Researcher: The target is the anti-sigma B factor antagonist from Pseudidiomarina aestuarii: MAATATWSPQEDATVIALSGPLDRNSVPALWQERAKWLAGEGDLTLHLADVEKVDSAGVALLIQAQKILKQQRRTLKLQQANRQLRAIVEVSGVADLLNFND

The starting binder is a nanobody, numbered sequentially along its chain rather than by an antibody scheme: EVQLQESGGGLVQAGGSLRLSCAASGSILSTNSVGWYRQAPGKQREVVAVILTSGSTKYVDSVKGRFTISRDNAKNTVYLQMNSLKPEDTAVYYCNVLYLNIDAPDEWGKGTLVTVSS

Predicted complex (target, then binder):
């Protein structure tokens, strides 16, 4: 049971997997490392299959990551988002800002 | 310092209705988007309904048409009207501000228990 969120590169260089909770307790530390997991050029895919608990801080992290990439003319794609993440995005009215691409 | 107090929970037969209330100090409920959340035993806390600062309301699919969120700014209170209750609605219900920022406060009330018997 990880109290921290982690990130890992995948075989596809354009894919970063996120694991663990994506909530107000884990997001600040993950965000501090954003220069590392947002690094590179071109579009970035975040694979979320191993993301567990999600709250609005997790959604905020994804929105801010998308803004950074957009300023670099890059697109953020989200794969395998769980039901809780999708629900928060929908009821928060920010679905237009994120690209769910399973 | 936000202090949230949920009330209105109880035991109800399937098909019945309950109205939950959420009170807070100050104007925090009238100036922010506010959500109702629920946590069933052994499950994660999940959002069920939100009233945005615009007044627009949004619901997850499982409660659409049965639940109605509303806000009374004069009383600094947010309500959740729950109709046509089902056993799967059994949970502790919480209200909270919906903050969309990375450093959102992690403060929750005690919640109010809703038990729906079949």
């Amino acid at each position: 049971m990880a109290a921290t969120a982690t990130w890992s590169p995948q075989e596809d260089a354009t894919v970063i997997a996120l694991s663990g909770p994506l909530d107000r307790n884990s997001v600040p530390a993950l965000w501090q490392e954003r220069a590392k997991w947002l690094a590179g050029e071109g579009d970035l895919t975040l694979h979320l299959a191993d993301v567990e608990k999600v709250d609005s801080a997790g959604v905020a992290l994804l929105i801010q990551a998308q803004k950074i990439l957009k300023q670099q003319r890059r697109t953020l794609k989200l794969q395998q988002a769980n039901r809780q993440l999708r629900a928060i995005v929908e009821v928060s009215g920010v679905a237009d800002l994120l690209n769910f691409n399973d | 310092e936000v202090q949230l107090q949920e009330s209105g929970g109880g035991l109800v037969q399937a098909g019945g209705s309950l109205r939950l209330s959420c009170a807070a100090s100050g104007s925090i409920l009238s100036t922010n988007s506010v959500g109702w959340y629920r946590q069933a035993p052994g499950k994660q806390r999940e959002v069920v309904a939100v009233i945005l600062t615009s007044g627009s309301t949004k619901y997850v699919d499982s409660v659409k048409g049965r639940f109605t969120i509303s806000r009374d700014n004069a009383k600094n209170t947010v309500y959740l009207q729950m109709n046509s209750l089902k056993p799967e609605d059994t949970a502790v219900y919480y209200c909270n501000v919906l903050y969309l920022n990375i450093d959102a406060p992690d403060e929750w009330g005690k919640g109010t228990l809703v038990t729906v018997s079949s």

Where do they meet?

Modeller: On a mostly helical surface. The binder's CDR3 reaches a largely hydrophobic patch around target V27, W31, A60 and L61, with target R24 alongside. Its framework and CDR2 cover the stretch from target Q84 to G93. Every structure and outcome here is a model's prediction, with no experiment behind it. Each candidate is compared with its parent, the best design so far.

Researcher: The first candidate has K58R in CDR2, where lysine packs on target V91 and G93, and L98M in CDR3, where leucine packs on target S92. True or false: these swaps weaken predicted binding.

Modeller: False, it is predicted to strengthen, and this becomes the parent. R58 keeps the packing and adds a salt bridge to target E90 and a hydrogen bond to its backbone, while M98 still meets S92. Arginine's broad, charged tip plausibly helps, but neither swap is isolated.

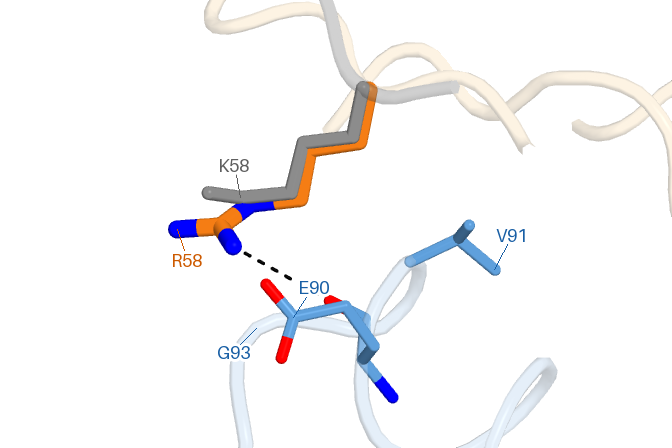
K58R beside target E90, V91 and G93, with the old side chain gray, the new one orange and target residues blue. In every panel, a dashed line is a polar contact in that particular model; a bond that most other predictions lack is treated as absent in the text.

Researcher: Next is N101S in CDR3, where asparagine only grazes target A60. Does it strengthen or weaken the modelled complex?

Modeller: It strengthens it in the model, and S101 is carried forward. Serine just brushes target A57 and A60, but binder L100 regains packing on target S92 that the previous swaps had cost. A smaller neighbour may let the loop settle.

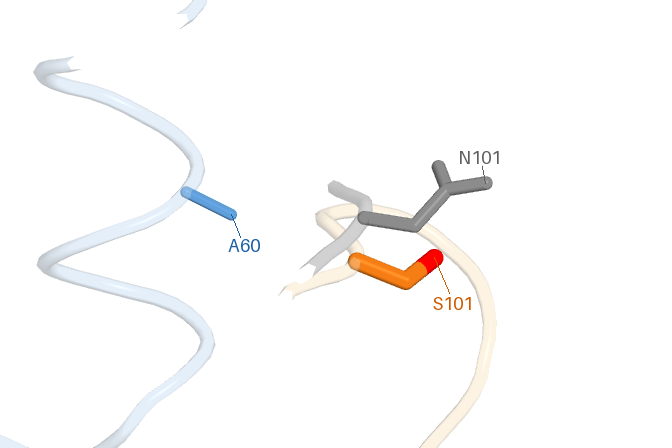
N101S beside target A60.

Researcher: What would you expect from L100A with D103N, both in CDR3? The leucine packs on target S56, V59 and S92, and the aspartate hardly reaches target R24.

Modeller: Probably much weaker binding, so the parent stays. No reliable bound arrangement emerges. Alanine gives up most of leucine's hydrophobic surface, the likelier cause, though the lost negative charge could also matter.

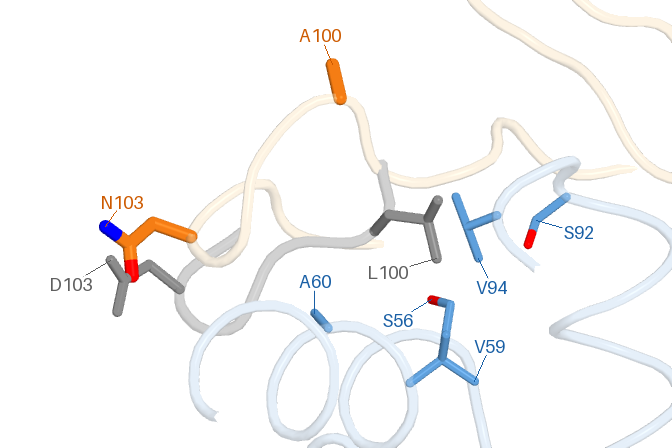
L100A and D103N laid onto the parent's pose, with target S56, V59, A60, S92 and V94.

Researcher: A104V replaces a CDR3 alanine that scarcely meets target R24. True or false: predicted binding weakens.

Modeller: True, it is predicted to weaken, and the swap is dropped. Valine packs on target R24 and A57, but binder I102 loses target Q64, binder V47 loses target A87, and binder P105 trades packing on R24 for a backbone hydrogen bond. The branched side chain seems to shift this loop.

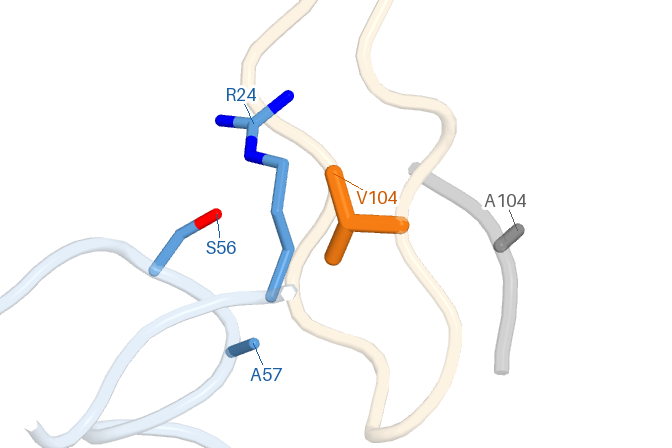
A104V with target R24, S56 and A57.

Researcher: P105L changes the next CDR3 residue, a proline resting on target R24. Is the modelled complex stronger or weaker?

Modeller: Far weaker in the model, so proline stays. Leucine still packs on R24, but binder D106 ends up near target D55, where like charges repel, and the bridge from binder R58 to target E90 goes. Leucine's bulk may displace the binder.

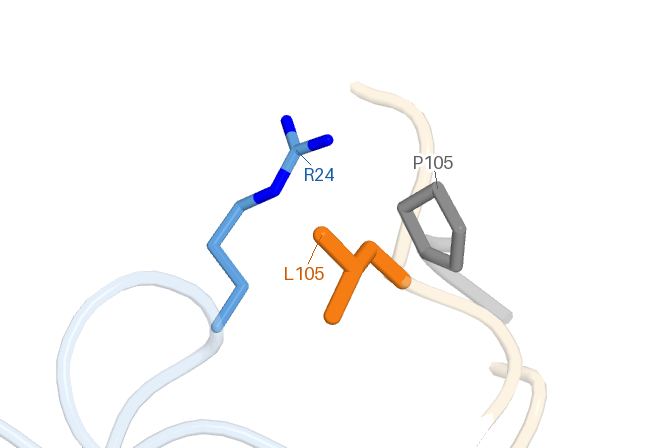
P105L beside target R24.

Researcher: What do you expect of R58I with M98Y? Binder R58 bonds to target E90 and packs on V91 and G93, while binder M98 now only skims target S56, I88 and S92.

Modeller: Probably a large loss of binding, with no dependable pose, and neither is kept. Isoleucine cannot make arginine's polar contacts, and tyrosine may crowd the interface. Either could be responsible.

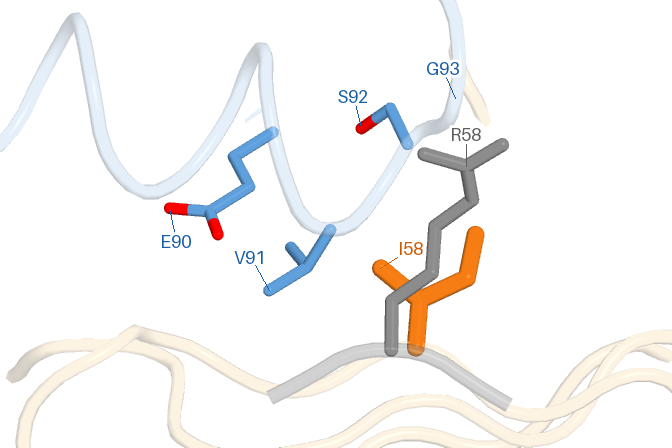
R58I with target E90, V91, S92 and G93.

Researcher: I102V shortens a CDR3 residue that packs on target V27, W31, A60, L61 and Q64 and makes a backbone hydrogen bond to target R24. True or false: the predicted binder is weaker.

Modeller: True, the predicted loss is large, and isoleucine stays. Valine keeps most of the packing but loses Q64 and the bond to R24. It is only one carbon smaller, which suggests this patch needs filling closely.

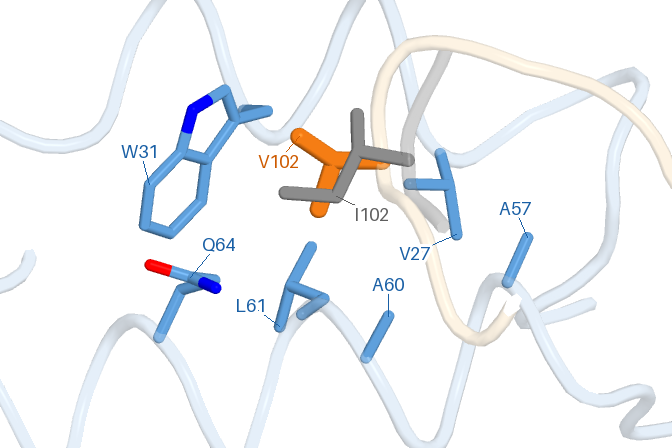
I102V among target V27, W31, A57, A60, L61 and Q64.

Researcher: Now A104V comes with P105A. In the parent, A104 grazes target R24 and P105 packs on it. Does the pair strengthen or weaken the modelled complex?

Modeller: It strengthens it in the model, making a new parent. V104 forms a backbone hydrogen bond to R24, and A105 keeps the packing. Valine is unfavorable beside proline, so removing the rigid ring may let the loop accommodate it. Without P105A on its own, we cannot say whether valine adds anything.

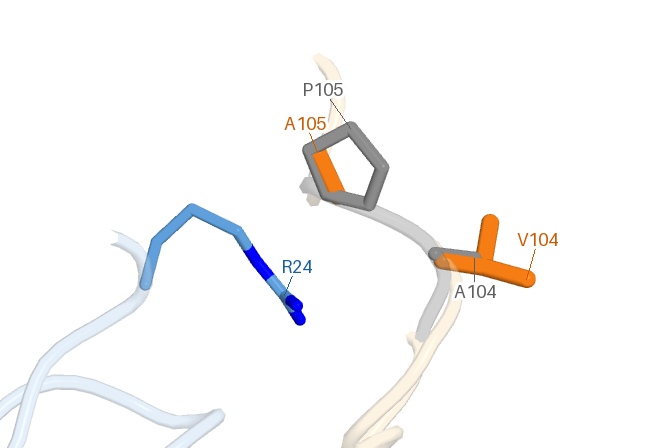
P105A and A104V beside target R24.

Researcher: What would Y59A with L100Y do? Binder Y59, in CDR2, has only glancing contact with target V91, and binder L100 packs on target S56, V59 and S92.

Modeller: Probably weaken binding, so the parent stands. Binder A59 remains marginal, while Y100 keeps the packing and adds hydrogen bonds to S56 and S92. However, binder S101 and I102 lose their backbone bonds to target R24, binder R45 loses its bond to target Q84, and binder D106 nears target D55. The larger ring may push the loop aside, though both swaps are suspects.

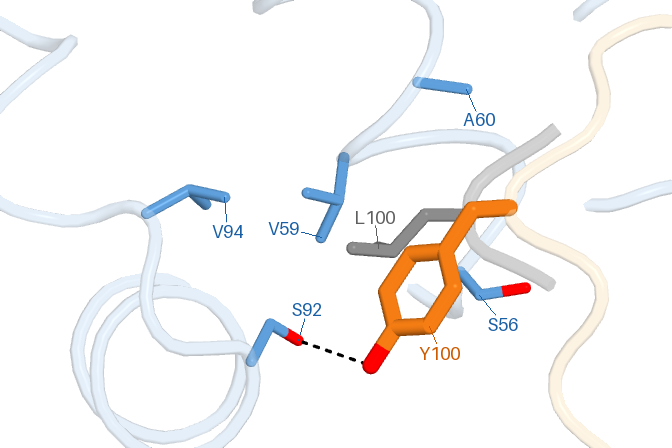
L100Y with target S56, V59, A60, S92 and V94.

Researcher: I102F puts a ring where isoleucine lies against target V27, W31, A60, L61 and Q64. True or false: predicted binding weakens.

Modeller: True, it is predicted to be weaker and is set aside. Phenylalanine keeps every partner, including the backbone bond to target R24, and adds target A57. The contacts don't explain the loss; perhaps a flat ring fits less well than a branched chain.

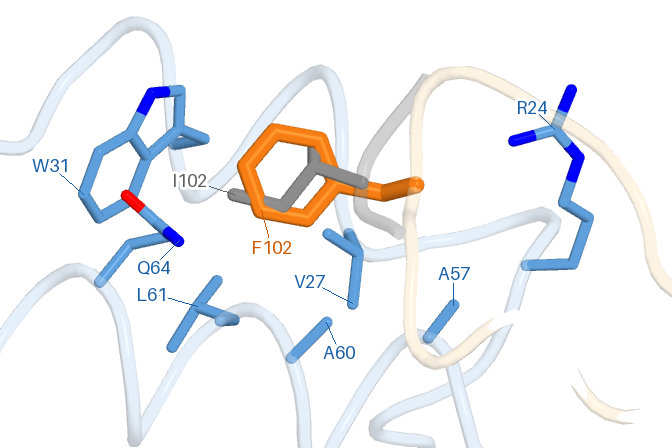
I102F among target R24, V27, W31, A57, A60, L61 and Q64.

Researcher: L52M changes a CDR2 leucine that packs on target S92, and I102P changes that same isoleucine on the hydrophobic patch. Do they strengthen or weaken the modelled complex?

Modeller: They weaken it greatly in the model, and neither is kept. M52 only brushes target S92 and G93. P102 loses target V27 and L61, and both it and binder S101 lose their backbone bonds to target R24. Proline is short and constrains the backbone, so I suspect it most.

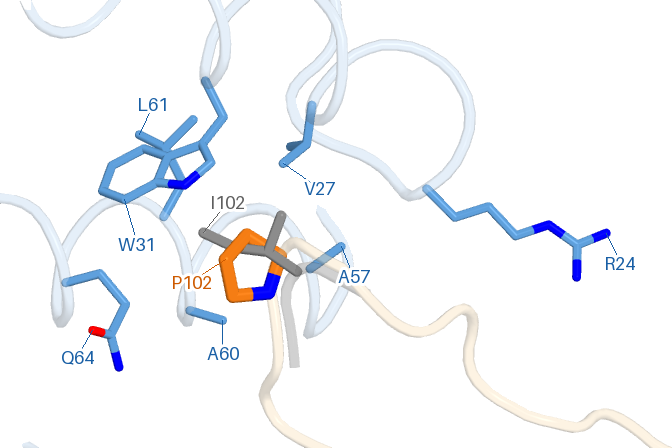
I102P with target R24, V27, W31, A57, A60, L61 and Q64.

Researcher: What do you expect from L100M with V104E? Binder L100 sits on target S56, V59 and S92, and binder V104 bonds through its backbone to target R24.

Modeller: Probably weaker binding, leaving the parent in place. Methionine keeps the packing and also reaches target V94. Glutamate keeps the backbone bond but forms no salt bridge with R24. Methionine's flexibility or an unpaired charge could be costly, but the contacts don't settle it.

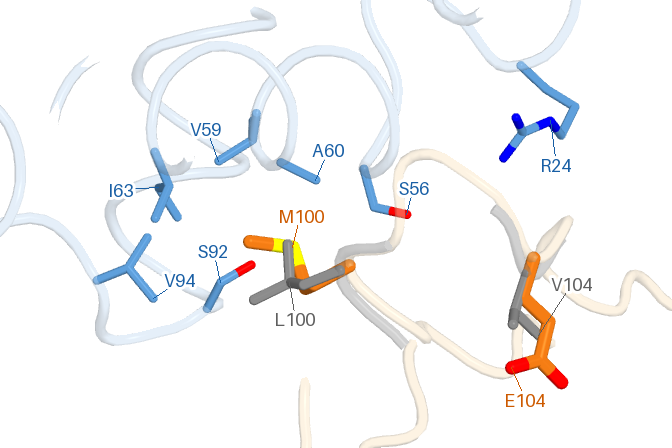
L100M and V104E with target R24, S56, V59, A60, I63, S92 and V94.

Researcher: Here is I102P alone, again replacing the isoleucine that spans the patch and bonds to target R24. True or false: predicted binding weakens.

Modeller: True, by a wide margin in the prediction, so it is dropped. Proline loses target V27, binder residues 101 and 102 lose their bonds to R24, and the bridge from binder R58 to target E90 breaks. Proline thus does heavy damage without L52M, probably through both poor filling and altered loop shape.

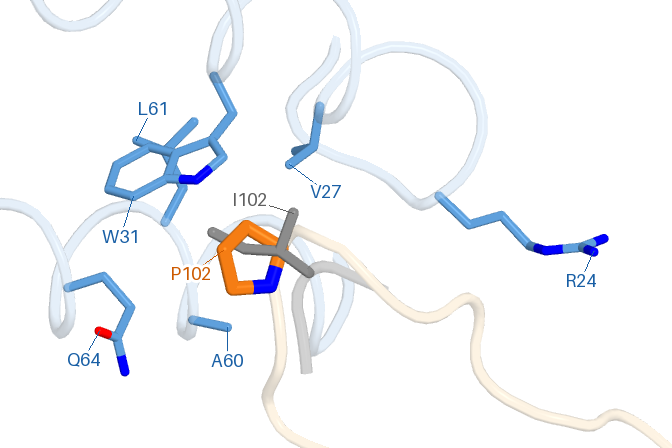
I102P with target R24, V27, W31, A60, L61 and Q64.

Researcher: D103Y replaces the CDR3 aspartate at the fringe of target R24. Is the modelled complex stronger or weaker?

Modeller: Neither; it is predicted to be about the same, and the parent remains. Tyrosine packs on target P28 and W31 and makes a backbone bond to R24, to no clear benefit. The charge here seems dispensable, which points toward L100A as the trouble in the earlier pairing with D103N.

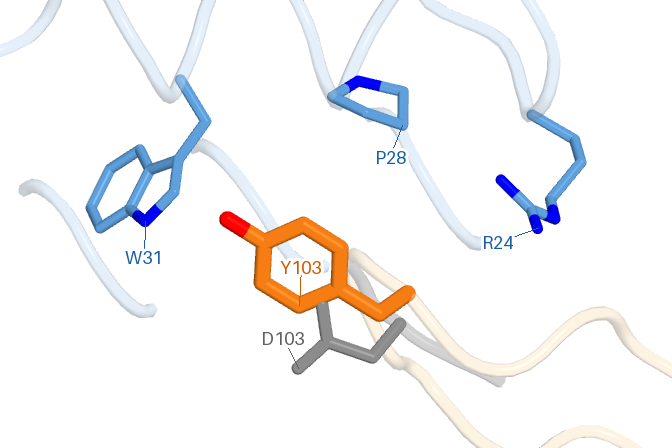
D103Y with target R24, P28 and W31.

Researcher: What would you expect L100T to do? It replaces the leucine against target S56, V59 and S92.

Modeller: Probably weaken binding severely, so leucine stays. The model finds no convincing placement for the binder. Threonine is shorter and more polar, and this swap stands alone, so leucine's hydrophobic reach appears important.

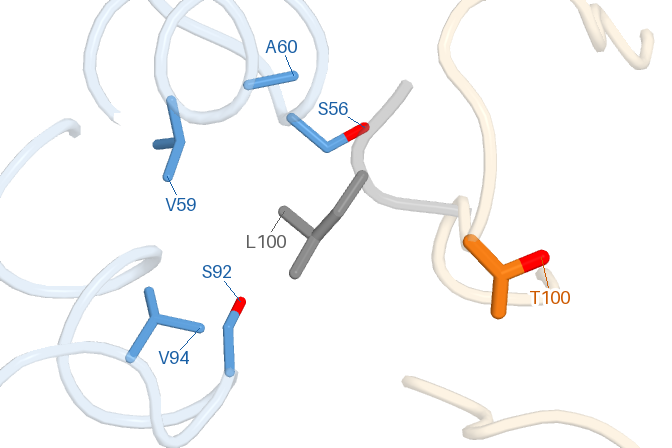
L100T laid onto the parent's pose, with target S56, V59, A60, S92 and V94.

Researcher: Next come Y59N and V104I. Binder Y59 skims target V91, and binder V104 has its backbone bond to target R24. True or false: predicted binding weakens.

Modeller: False; predicted binding barely shifts, and the parent is retained. N59 still skims V91, I104 has no consistent partner, and binder R58 loses its bridge to target E90. Both positions seem fairly tolerant, and that bridge is apparently not essential.

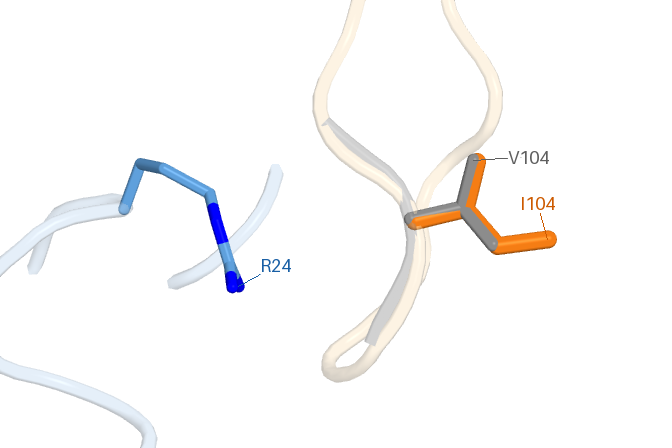
V104I beside target R24.

Researcher: L52H puts a polar ring where the CDR2 leucine meets target S92. Does it strengthen or weaken the modelled complex?

Modeller: It does neither in the model, so L52 stays. Histidine keeps the packing and hydrogen-bonds to the backbone of target V91. That bond may only repay the cost of taking a polar group out of water.

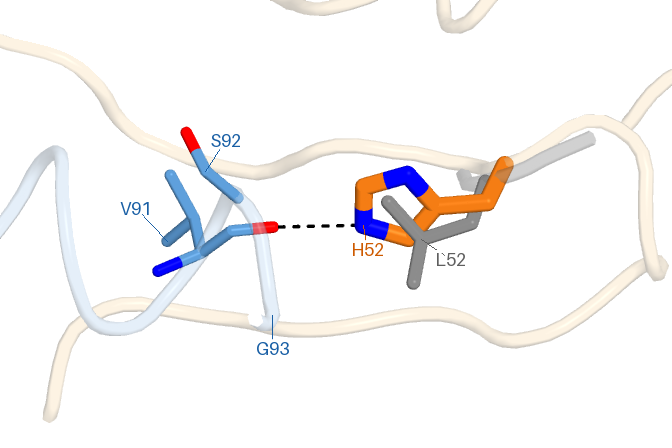
L52H with target V91, S92 and G93.

Researcher: What do you expect from A105W, where the binder's alanine rests on target R24?

Modeller: Probably weaker binding, and it is not kept. Tryptophan packs on target R24, P28 and A57, but binder S101 and I102 lose their backbone bonds to R24. As with leucine here, bulk seems to disturb contacts elsewhere.

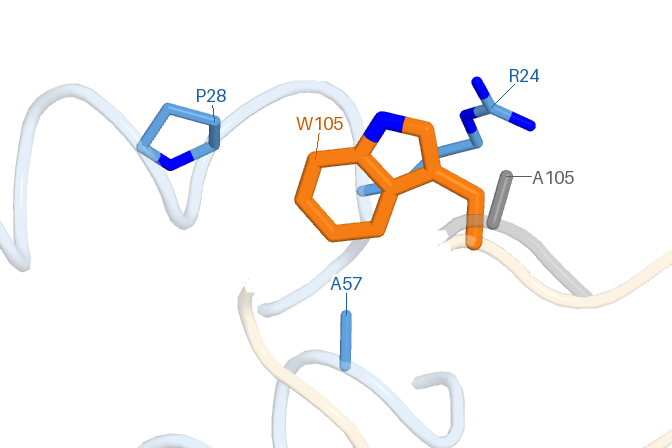
A105W with target R24, P28 and A57.

Researcher: L52W and L100W replace two binder leucines, one on target S92 and the other on target S56, V59 and S92. True or false: predicted binding weakens.

Modeller: True, it is predicted to be far weaker, and the parent holds. Both rings keep the packing, and W100 adds target I88 and a backbone bond to S56. But binder S101 and I102 let go of target R24, binder R58 loses its bridge to target E90, and binder D106 nears target D55. The resemblance to the L100Y candidate suggests crowding at position 100, though W52 may contribute.

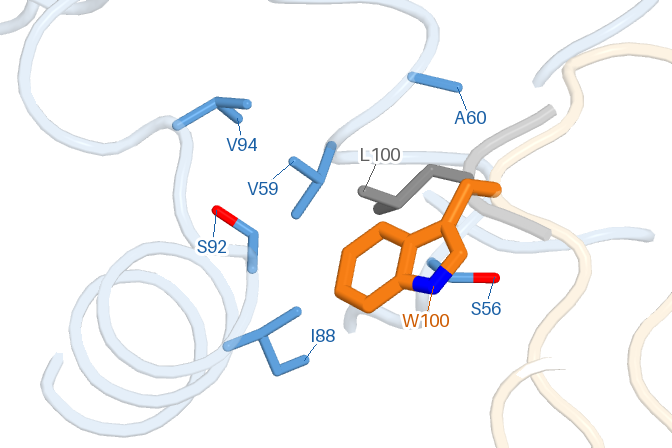
L100W with target S56, V59, A60, I88, S92 and V94.

Researcher: Which design comes out best overall?

Modeller: The one carrying K58R, L98M, N101S, A104V and P105A. It is predicted to bind far better than the start, with a confidently modelled interface.

Its sequence is: EVQLQESGGGLVQAGGSLRLSCAASGSILSTNSVGWYRQAPGKQREVVAVILTSGSTRYVDSVKGRFTISRDNAKNTVYLQMNSLKPEDTAVYYCNVMYLSIDVADEWGKGTLVTVSS

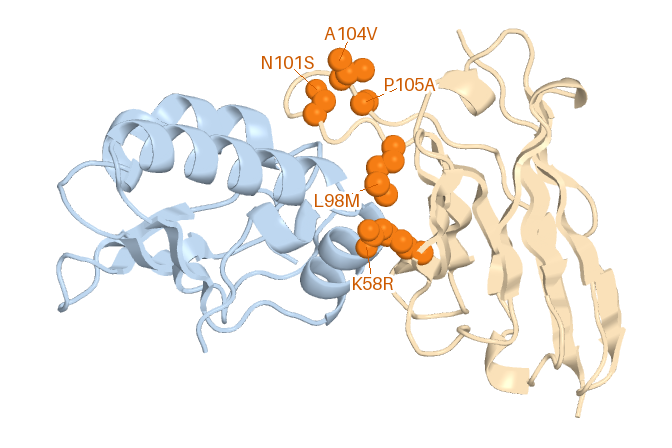
The whole final complex, with the target pale blue, the binder pale orange and side chains that differ from the start as orange spheres.

Researcher: What does this target want from a binder?

Modeller: The predictions favor two well-fitted aliphatic side chains in CDR3: isoleucine at 102, against target V27, W31, A60, L61 and Q64, and leucine at 100, against target S56, V59 and S92. Around them, they favor serine at 101 and valine at 104 paired with alanine at 105, in a loop whose backbone hydrogen-bonds to target R24.

Elsewhere, binder V47 and V50 cover target V91, and binder R45 bonds through its backbone to target Q84. Arginine at 58 suits target E90, though it is favored only together with M98 and its salt bridge can be spared. Binder positions 52, 59 and 103 tolerate some change.

The predictions argue against shrinking 100 or 102, putting proline at 102, placing aromatic rings at either, adding bulk at 105, or bringing binder D106 toward target D55. Extra contacts count for little in these models when they come at the expense of the loop's hold on R24.